# Fitting an antibody to a BetR domain

A protein surface that mixes oily and charged side chains poses an awkward problem. Covering valines and phenylalanines releases ordered water, but covering nearby arginines and aspartates costs energy unless they find new polar partners. This largely helical site on a BetR domain-containing protein from Micrococcales has both kinds.

Target sequence: MDKNRVTKQIARRVSSAIADRGFDVQSVAQAADITTPDLTDRLQGRVEFEVDVLVRVGGFMRFPVTRFMEVAA

Starting antibody Fv: VH: QVQLQETGGGLVQPGGSMKISCVTSGFTSDFKYISWVRQSPGKGLEWVAEIIIYSSGGTTYYAPSVKGRFTVSRDDSQNMVYLQMNNLRAEDTGIYYCAQGDPYDFIMAYWGQGTTVTVSS VL: DIVLTQTPLTLPVSPGQRATISCRASQSLSGSGISGLNWYQQKPGQPPKLLVHAASNLASGVPARFSGSGSGTDFTLTIHPVEPEDFATYYCQQASQIPLTFGGGTKLEIK

Co-folded model of the target and the binder:
Amino acid sequence: MDKNRVTKQIARRVSSAIADRGFDVQSVAQAADITTPDLTDRLQGRVEFEVDVLVRVGGFMRFPVTRFMEVAA
Amino acid sequence: QVQLQETGGGLVQPGGSMKISCVTSGFTSDFKYISWVRQSPGKGLEWVAEIIIYSSGGTTYYAPSVKGRFTVSRDDSQNMVYLQMNNLRAEDTGIYYCAQGDPYDFIMAYWGQGTTVTVSS
Amino acid sequence: DIVLTQTPLTLPVSPGQRATISCRASQSLSGSGISGLNWYQQKPGQPPKLLVHAASNLASGVPARFSGSGSGTDFTLTIHPVEPEDFATYYCQQASQIPLTFGGGTKLEIK
């Protein structure tokens, strides 16, 4: 799986978790200590999620970071 | 298999400081989730703090009752997690457990035996 | 903060009977298919022991007489039949949001 597909797959998983957990993007960005536009770029797959951002997002939402990074074959 | 053991509890005066430790073993994941949970007869079980450890960093969370007074840290070379407790109050008295989460479900599956912290004049 | 209210506080039962313990959350724990509600057993002098996670999943090594159910705000732990080793205190715990919170406990006592 190439880097672009992995980046977009992680973005889809984070986006789905936000929606399923009932958070808004602004709250998640604040918890991750990044701006809402920066989070939006990552959710759209334009910028790769850094590990520390994923950990802060997952920690806030109580969603294990390993589930974001688990890539289906 | 994951094993945890807390040490460092004891008696401390109000306003004082204490550092307690959690040694972990059997950890095999890229991410280590360690929580501190305390228990007292008056307040039952209370989550205190958490650290999520990974190769390039760590992320901490604190209960409102301890935020600004307690700090979680680690020493990866010794498989230790620490809880530094400052400005201690009587209501901080209790048994302090460290617990480790499974990296796939955020549960506190593995618990130490606890260490007792007593804040009293 | 999510407040968890357990009922009853004390539950007298005889061995062989059914015990039902309730946990009510002050707000919904639903989302992503993970309810974020766990159950623990604690005996005197011991740390809590995980029994159930994600509302209904038994932890490894937990006997089938334990079961969890519920969603949203209302959750139940059932023990059937109650065995002598089951007399202990039971806690629910939400893992849906920080701060993580526990219920006040239900003491299962021999009748």

All structures and binding effects here are computed, not measured. Numbering is sequential along each chain, and antibody residues are marked VH or VL. Each trial mutates the parent sequence, the best design so far.

## Trial 1: VH 31, 59, 104 and 106

VH receives aspartate in place of Phe31 and Phe106, tryptophan in place of Thr59 and glutamine in place of Tyr104. The phenylalanines cover patches around target Val55 and Phe63, the tyrosine meets target Thr66 and Arg67, and the threonine makes little contact.

The sequence containing these mutations is predicted to bind far more loosely, with no reliable placement on the target. Putting charges against hydrophobic patches is a likely cause.

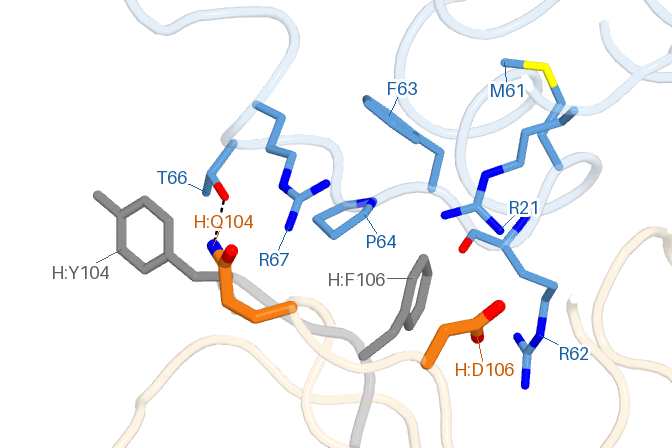
Aspartate in place of VH Phe106 and glutamine in place of VH Tyr104, with old side chains gray, new ones orange and target residues, including Arg62, Phe63 and Thr66, blue. Throughout, dashed lines are the polar contacts of just the one model drawn; only those that persist from model to model count as bonds in the text.

## Trial 2: VH 54 and 59, VL 98

Arginine goes in place of VH Tyr54, which lies against target Val51, Asp52 and Val55. With it come glutamine in place of VH Thr59 and tyrosine in place of VL Ile98, a neighbor of target Arg62.

These mutations probably impair binding severely, the model says, and it finds no dependable pose. Arginine may suit the valines poorly, or the new tyrosine may be too bulky.

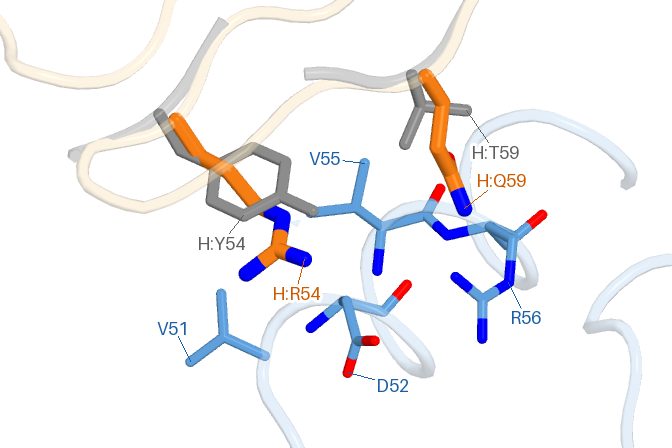
Arginine in place of VH Tyr54 and glutamine in place of VH Thr59, overlaid on the parent pose beside target Val51, Asp52, Val55 and Arg56.

## Trial 3: VH 54, VL 98

Phenylalanine in place of VH Tyr54 removes a hydroxyl near target Asp52, and leucine in place of VL Ile98 moves a branch beside target Arg62.

This pair versus the parent sequence: weaker predicted binding. Both positions keep their partners, but VH Phe31 loses target Thr66 and Met69, and VH Tyr33 loses its hydrogen bond to the target Val65 backbone. Small shape changes may spread across the interface.

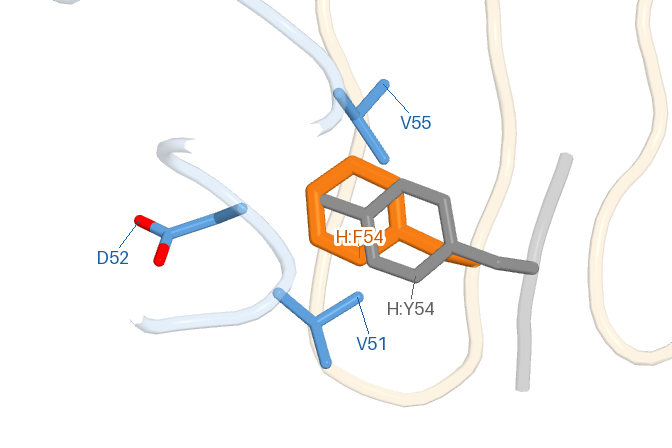
Phenylalanine in place of VH Tyr54, with target Val51, Asp52 and Val55.

## Trial 4: VH 32 and 104, VL 95

This trial puts tyrosine in place of VH Lys32, aspartate in place of VH Tyr104 and serine in place of VL Ala95. The lysine has no steady contact, the old tyrosine meets target Thr66 and Arg67, and the alanine grazes target Arg62.

The mutations leave the antibody a stronger predicted binder, and all are carried forward. VH Asp104 hydrogen-bonds to target Thr66, VH Tyr54 to target Asp52, and VH Tyr61 to the target Val55 backbone. These gains may outweigh the hydrophobic contacts that VH Phe31 gives up, though no single mutation can be credited.

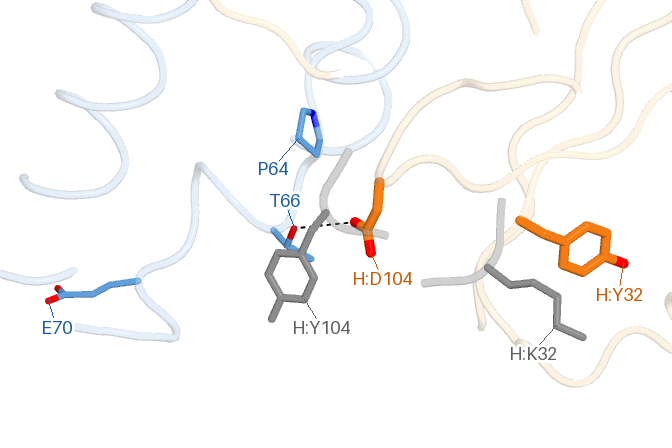
Aspartate in place of VH Tyr104 and tyrosine in place of VH Lys32, with target Pro64, Thr66 and Glu70.

## Trial 5: VH 52, VL 96 and 98

Leucine goes in place of VH Ile52 and VL Ile98, which touch target Val55 and Arg62 respectively. Tyrosine goes in place of VL Ser96, which only skims the area around target Arg21 and Phe23.

The sequence containing them is predicted to bind much more loosely. The leucines keep those partners and the tyrosine engages target Arg21, but VH Tyr54 loses its bond to target Asp52 and VL Gln97 leaves target Phe23. The altered shapes may be displacing neighbors.

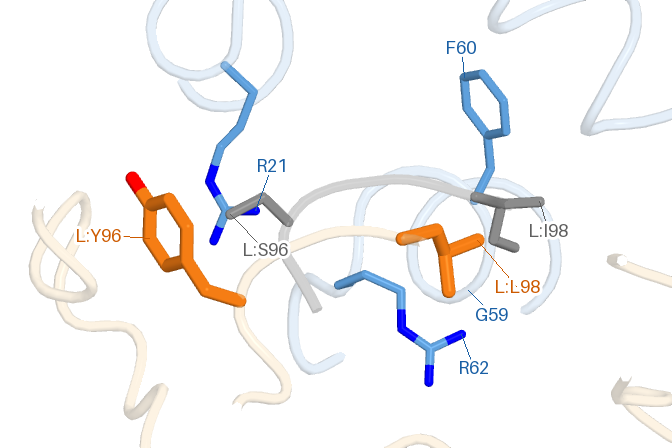
Tyrosine in place of VL Ser96 and leucine in place of VL Ile98, with target Arg21, Phe60 and Arg62.

## Trial 6: VL 32 and 33

Tyrosine goes in place of both VL Ser32, which hydrogen-bonds to target Asp20 and Arg21, and VL Gly33, which brushes that arginine.

By the model's estimate, the pair probably impairs binding greatly. No trustworthy complex emerges, perhaps because two large rings cannot fit where this loop approaches the helix.

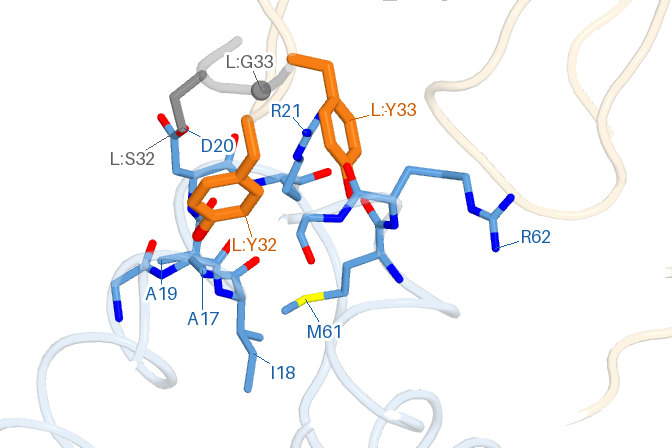
Tyrosines in place of VL Ser32 and Gly33, overlaid on the parent pose near target Asp20 and Arg21.

## Trial 7: VH 52 and 106, VL 34

The mutations are proline in place of VH Ile52 and tyrosine in place of both VH Phe106 and VL Ile34. The isoleucines touch target Val55 and Pro64 respectively, and the phenylalanine covers target Gly59, Arg62 and Phe63.

This set versus the parent sequence: far weaker in the prediction, with an uncertain pose. Proline may distort the backbone, or the tyrosines may lack room.

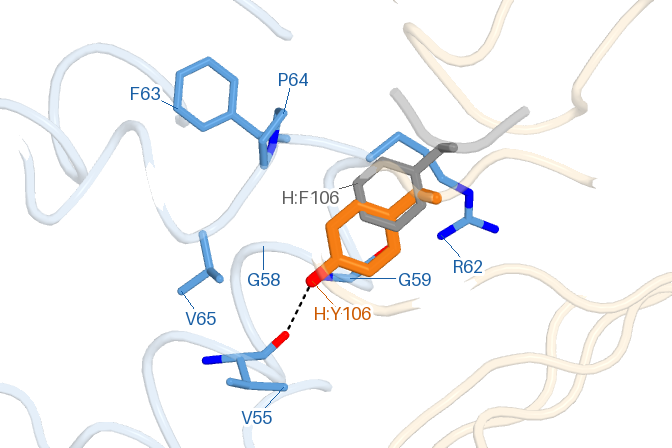
Tyrosine in place of VH Phe106, with target Gly58, Gly59, Arg62 and Phe63.

## Trial 8: VH 109, VL 96

Glutamine goes in place of VH Ala109, which has no steady target contact, and phenylalanine in place of VL Ser96, which hardly reaches target Arg21 and Phe23.

The pair leaves the antibody a stronger binder in the model and joins the parent sequence. The glutamine finds no partner, but VL Phe96 rests against both those residues and hydrogen-bonds to the arginine through its backbone. VL Ile98 also gains a backbone bond with target Phe60. The ring plausibly fills spare space, so trial 5 may have suffered from its leucines or the tyrosine hydroxyl.

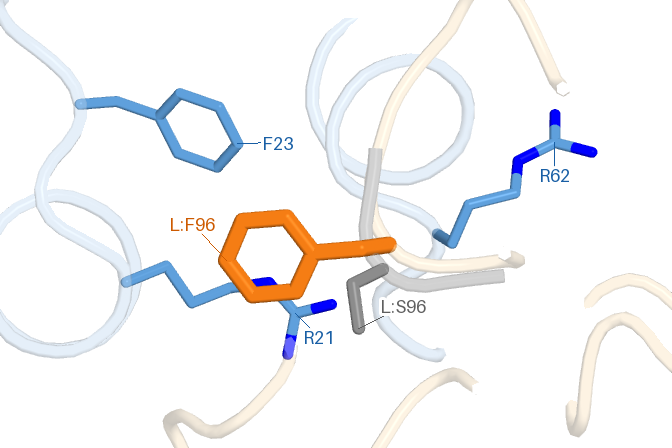
Phenylalanine in place of VL Ser96, with target Arg21, Phe23 and Arg62.

## Trial 9: VL 30, 98 and 100

VL receives tyrosine in place of Ser30, threonine in place of Ile98 and phenylalanine in place of Leu100. The serine grazes target Asp20, the other two flank target Arg62, and the isoleucine also holds target Phe60.

The sequence containing these is expected to bind far more loosely. The pose shifts, VL Thr98 loses both partners, and VL Tyr30 finds none, although VL Phe100 still meets target Arg62. The original aliphatic pair may help set the antibody's orientation.

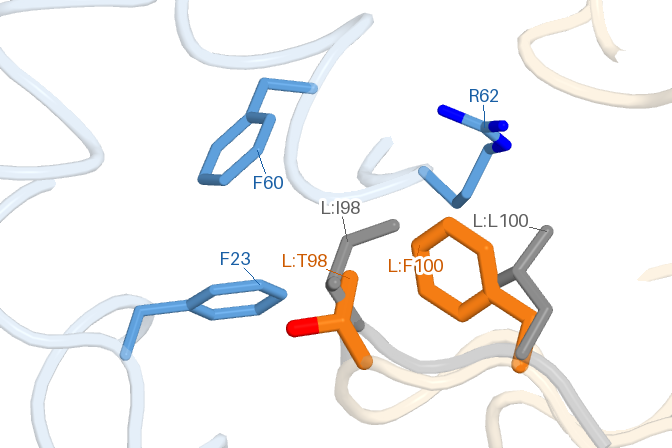
Threonine in place of VL Ile98 and phenylalanine in place of VL Leu100 near target Phe23, Phe60 and Arg62, with the parent overlaid on the new pose.

## Trial 10: VH 33 and 59, VL 32

This trial puts aspartate in place of VH Tyr33, glutamate in place of VH Thr59 and tyrosine in place of VL Ser32. The old residues touch target Arg62 (lightly), Arg56 and Phe63 respectively.

The mutations probably cut binding sharply, according to the model, which cannot settle on a pose. Nearby arginines may not repay the cost of burying acids, and tyrosine at VL 32 may again crowd the site.

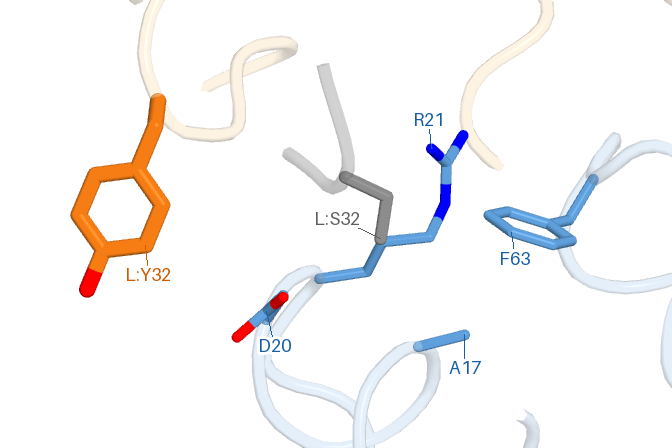
Tyrosine in place of VL Ser32, overlaid on the parent pose beside target Asp20, Arg21 and Phe63.

## Trial 11: VH 56, 103, 105 and 107

VH receives glycine in place of Ser56 and Ile107, and threonine in place of Pro103 and Asp105. The serine brushes target Val51, the proline skims target Pro64 and Val65, and the others have no steady partners.

This set versus the parent sequence: stronger predicted binding, so all four stay. The new residues hardly meet the target, but VH Phe31 regains target Val55 and VL Ser32 bonds to target Asp20 again, while VL Phe96 loses its backbone bond. The benefit may be indirect, through loop shape.

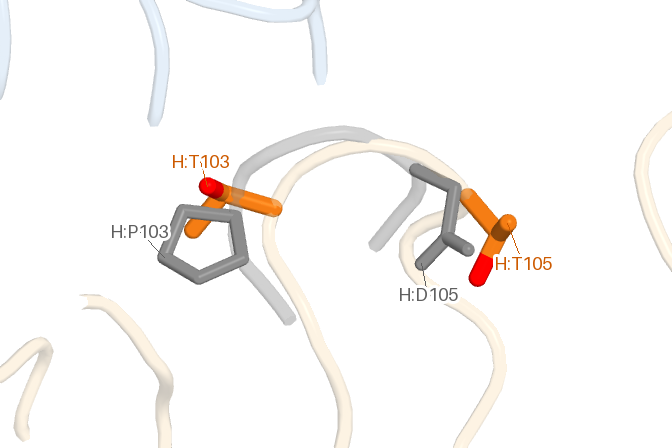
Threonines in place of VH Pro103 and Asp105, with no target residue close enough to draw.

## Trial 12: VH 54, VL 96

Phenylalanine goes in place of VH Tyr54, beside target Val51, Asp52 and Val55, and proline in place of VL Phe96, beside target Arg21 and Phe23.

The pair leaves the antibody a much weaker predicted binder, without a credible pose. Proline removes a ring and constrains the backbone, which may compound any cost of losing the hydroxyl.

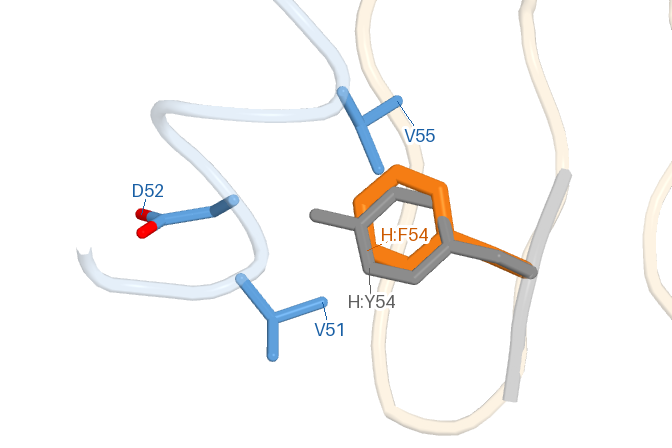
Phenylalanine in place of VH Tyr54, overlaid on the parent pose with target Val51, Asp52 and Val55.

## Trial 13: VH 106, VL 96

Isoleucine in place of VH Phe106 alters the contact with target Gly59, Arg62 and Phe63. Serine in place of VL Phe96 restores the starting residue near target Arg21 and Phe23.

The sequence containing both is predicted to bind far more loosely, and its placement is unresolved. Flat rings may cover these surfaces better than branched or small side chains.

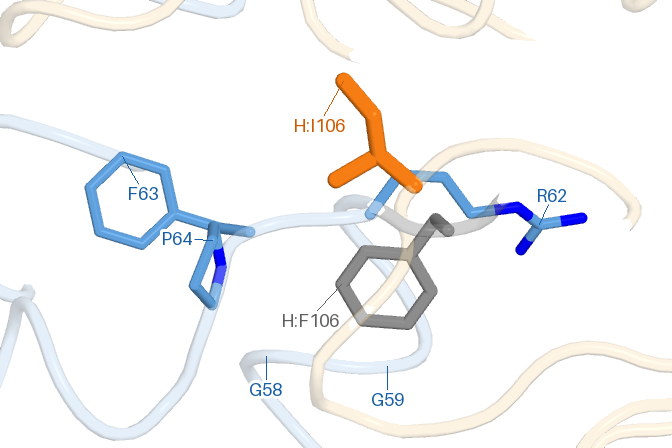
Isoleucine in place of VH Phe106, with target Gly59, Arg62 and Phe63.

## Trial 14: VH 52 and 54, VL 95

Valine goes in place of VH Ile52 and isoleucine in place of VH Tyr54, both in contact with target Val55. Glutamine goes in place of VL Ser95, which grazes target Arg62.

On the model's evidence, these probably impair binding heavily. VH Val52 loses steady contact, VH Ile54 keeps only target Val55, and VL Gln95 adds little. The smaller VH side chains seem unable to span this patch.

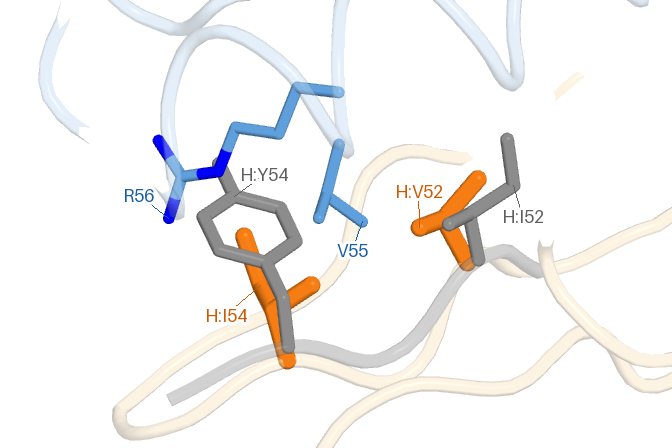
Isoleucine in place of VH Tyr54 and valine in place of VH Ile52 near target Val55 and Arg56, with the parent overlaid on the new pose.

## Trial 15: VH 54 and 106, VL 31 and 96

VH receives phenylalanine in place of Tyr54 and arginine in place of Phe106, whose partners include target Val55 and Arg62 respectively. VL receives serine in place of Gly31 and glycine in place of Phe96, both touching target Arg21.

This set versus the parent sequence: far weaker computed binding, with no well-defined pose. Two rings vanish, and the new arginine may repel target Arg62.

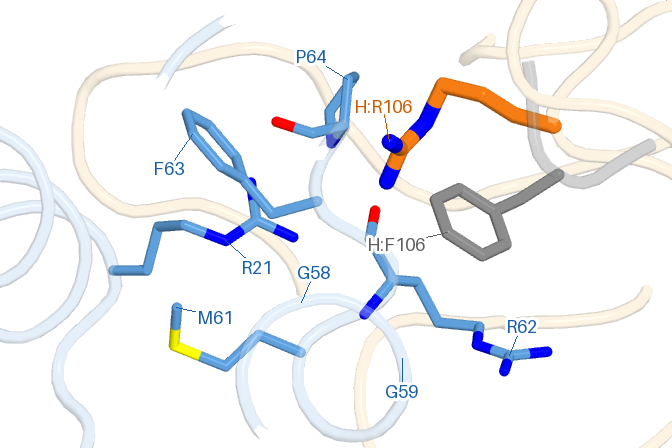
Arginine in place of VH Phe106, overlaid on the parent pose near target Gly59, Arg62 and Phe63.

## Trial 16: VH 50, VL 30

Threonine goes in place of VH Glu50, which forms a salt bridge with target Arg62. Phenylalanine goes in place of VL Ser30, at the fringe of target Asp20 and Arg21.

The pair leaves the antibody a far weaker predicted binder that cannot be reliably placed. Stripping target Arg62 of its countercharge is a likely reason, though the added ring may contribute.

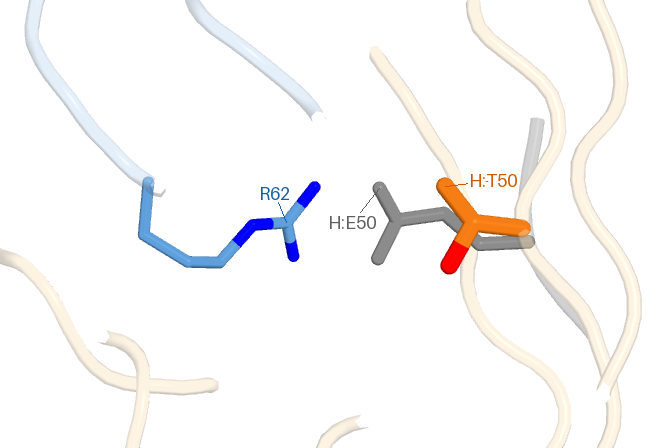
Threonine in place of VH Glu50, with target Arg62.

## What this target wants

The best design combines the mutations of trials 4, 8 and 11. It is predicted to bind far better than the start, with a confidently modelled interface.

Final sequence: VH: QVQLQETGGGLVQPGGSMKISCVTSGFTSDFYYISWVRQSPGKGLEWVAEIIIYSGGGTTYYAPSVKGRFTVSRDDSQNMVYLQMNNLRAEDTGIYYCAQGDTDTFGMQYWGQGTTVTVSS VL: DIVLTQTPLTLPVSPGQRATISCRASQSLSGSGISGLNWYQQKPGQPPKLLVHAASNLASGVPARFSGSGSGTDFTLTIHPVEPEDFATYYCQQSFQIPLTFGGGTKLEIK

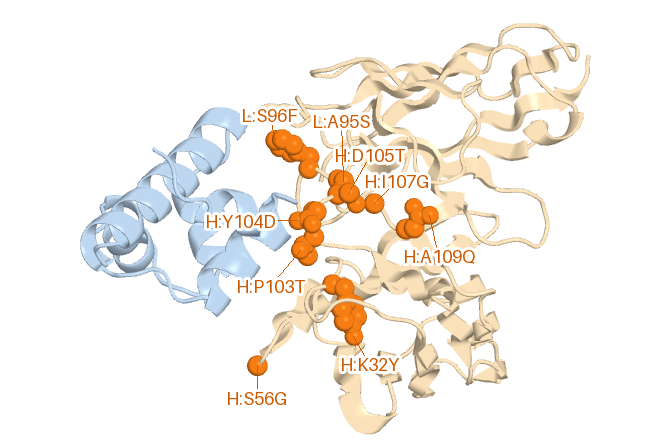
The final complex, with the target pale blue, the antibody pale orange and side chains that differ from the start as orange spheres.

Every trial changes several residues, so preferences at single positions remain inferences. The predictions favor surrounding target Arg62 with an acid at VH 50, phenylalanine at VH 106, and the aliphatic VL Ile98 and Leu100. On one side, VH Phe31, Ile52 and Tyr54 cover the target's valines, while VH Tyr61 hydrogen-bonds to the helix backbone. On the other, VL Phe96 covers target Arg21 and Phe23, VL Ile34 meets target Phe63 and Pro64, and the small VL Gly31 and Ser32 bond to target Arg21 and Asp20.

The predictions disfavor charges in place of the interface phenylalanines, bulk at VL 30 to 33, prolines at contact positions, and even conservative swaps at VH 52, VH 54 and VL 98. They favor keeping that core and adjusting the positions around it.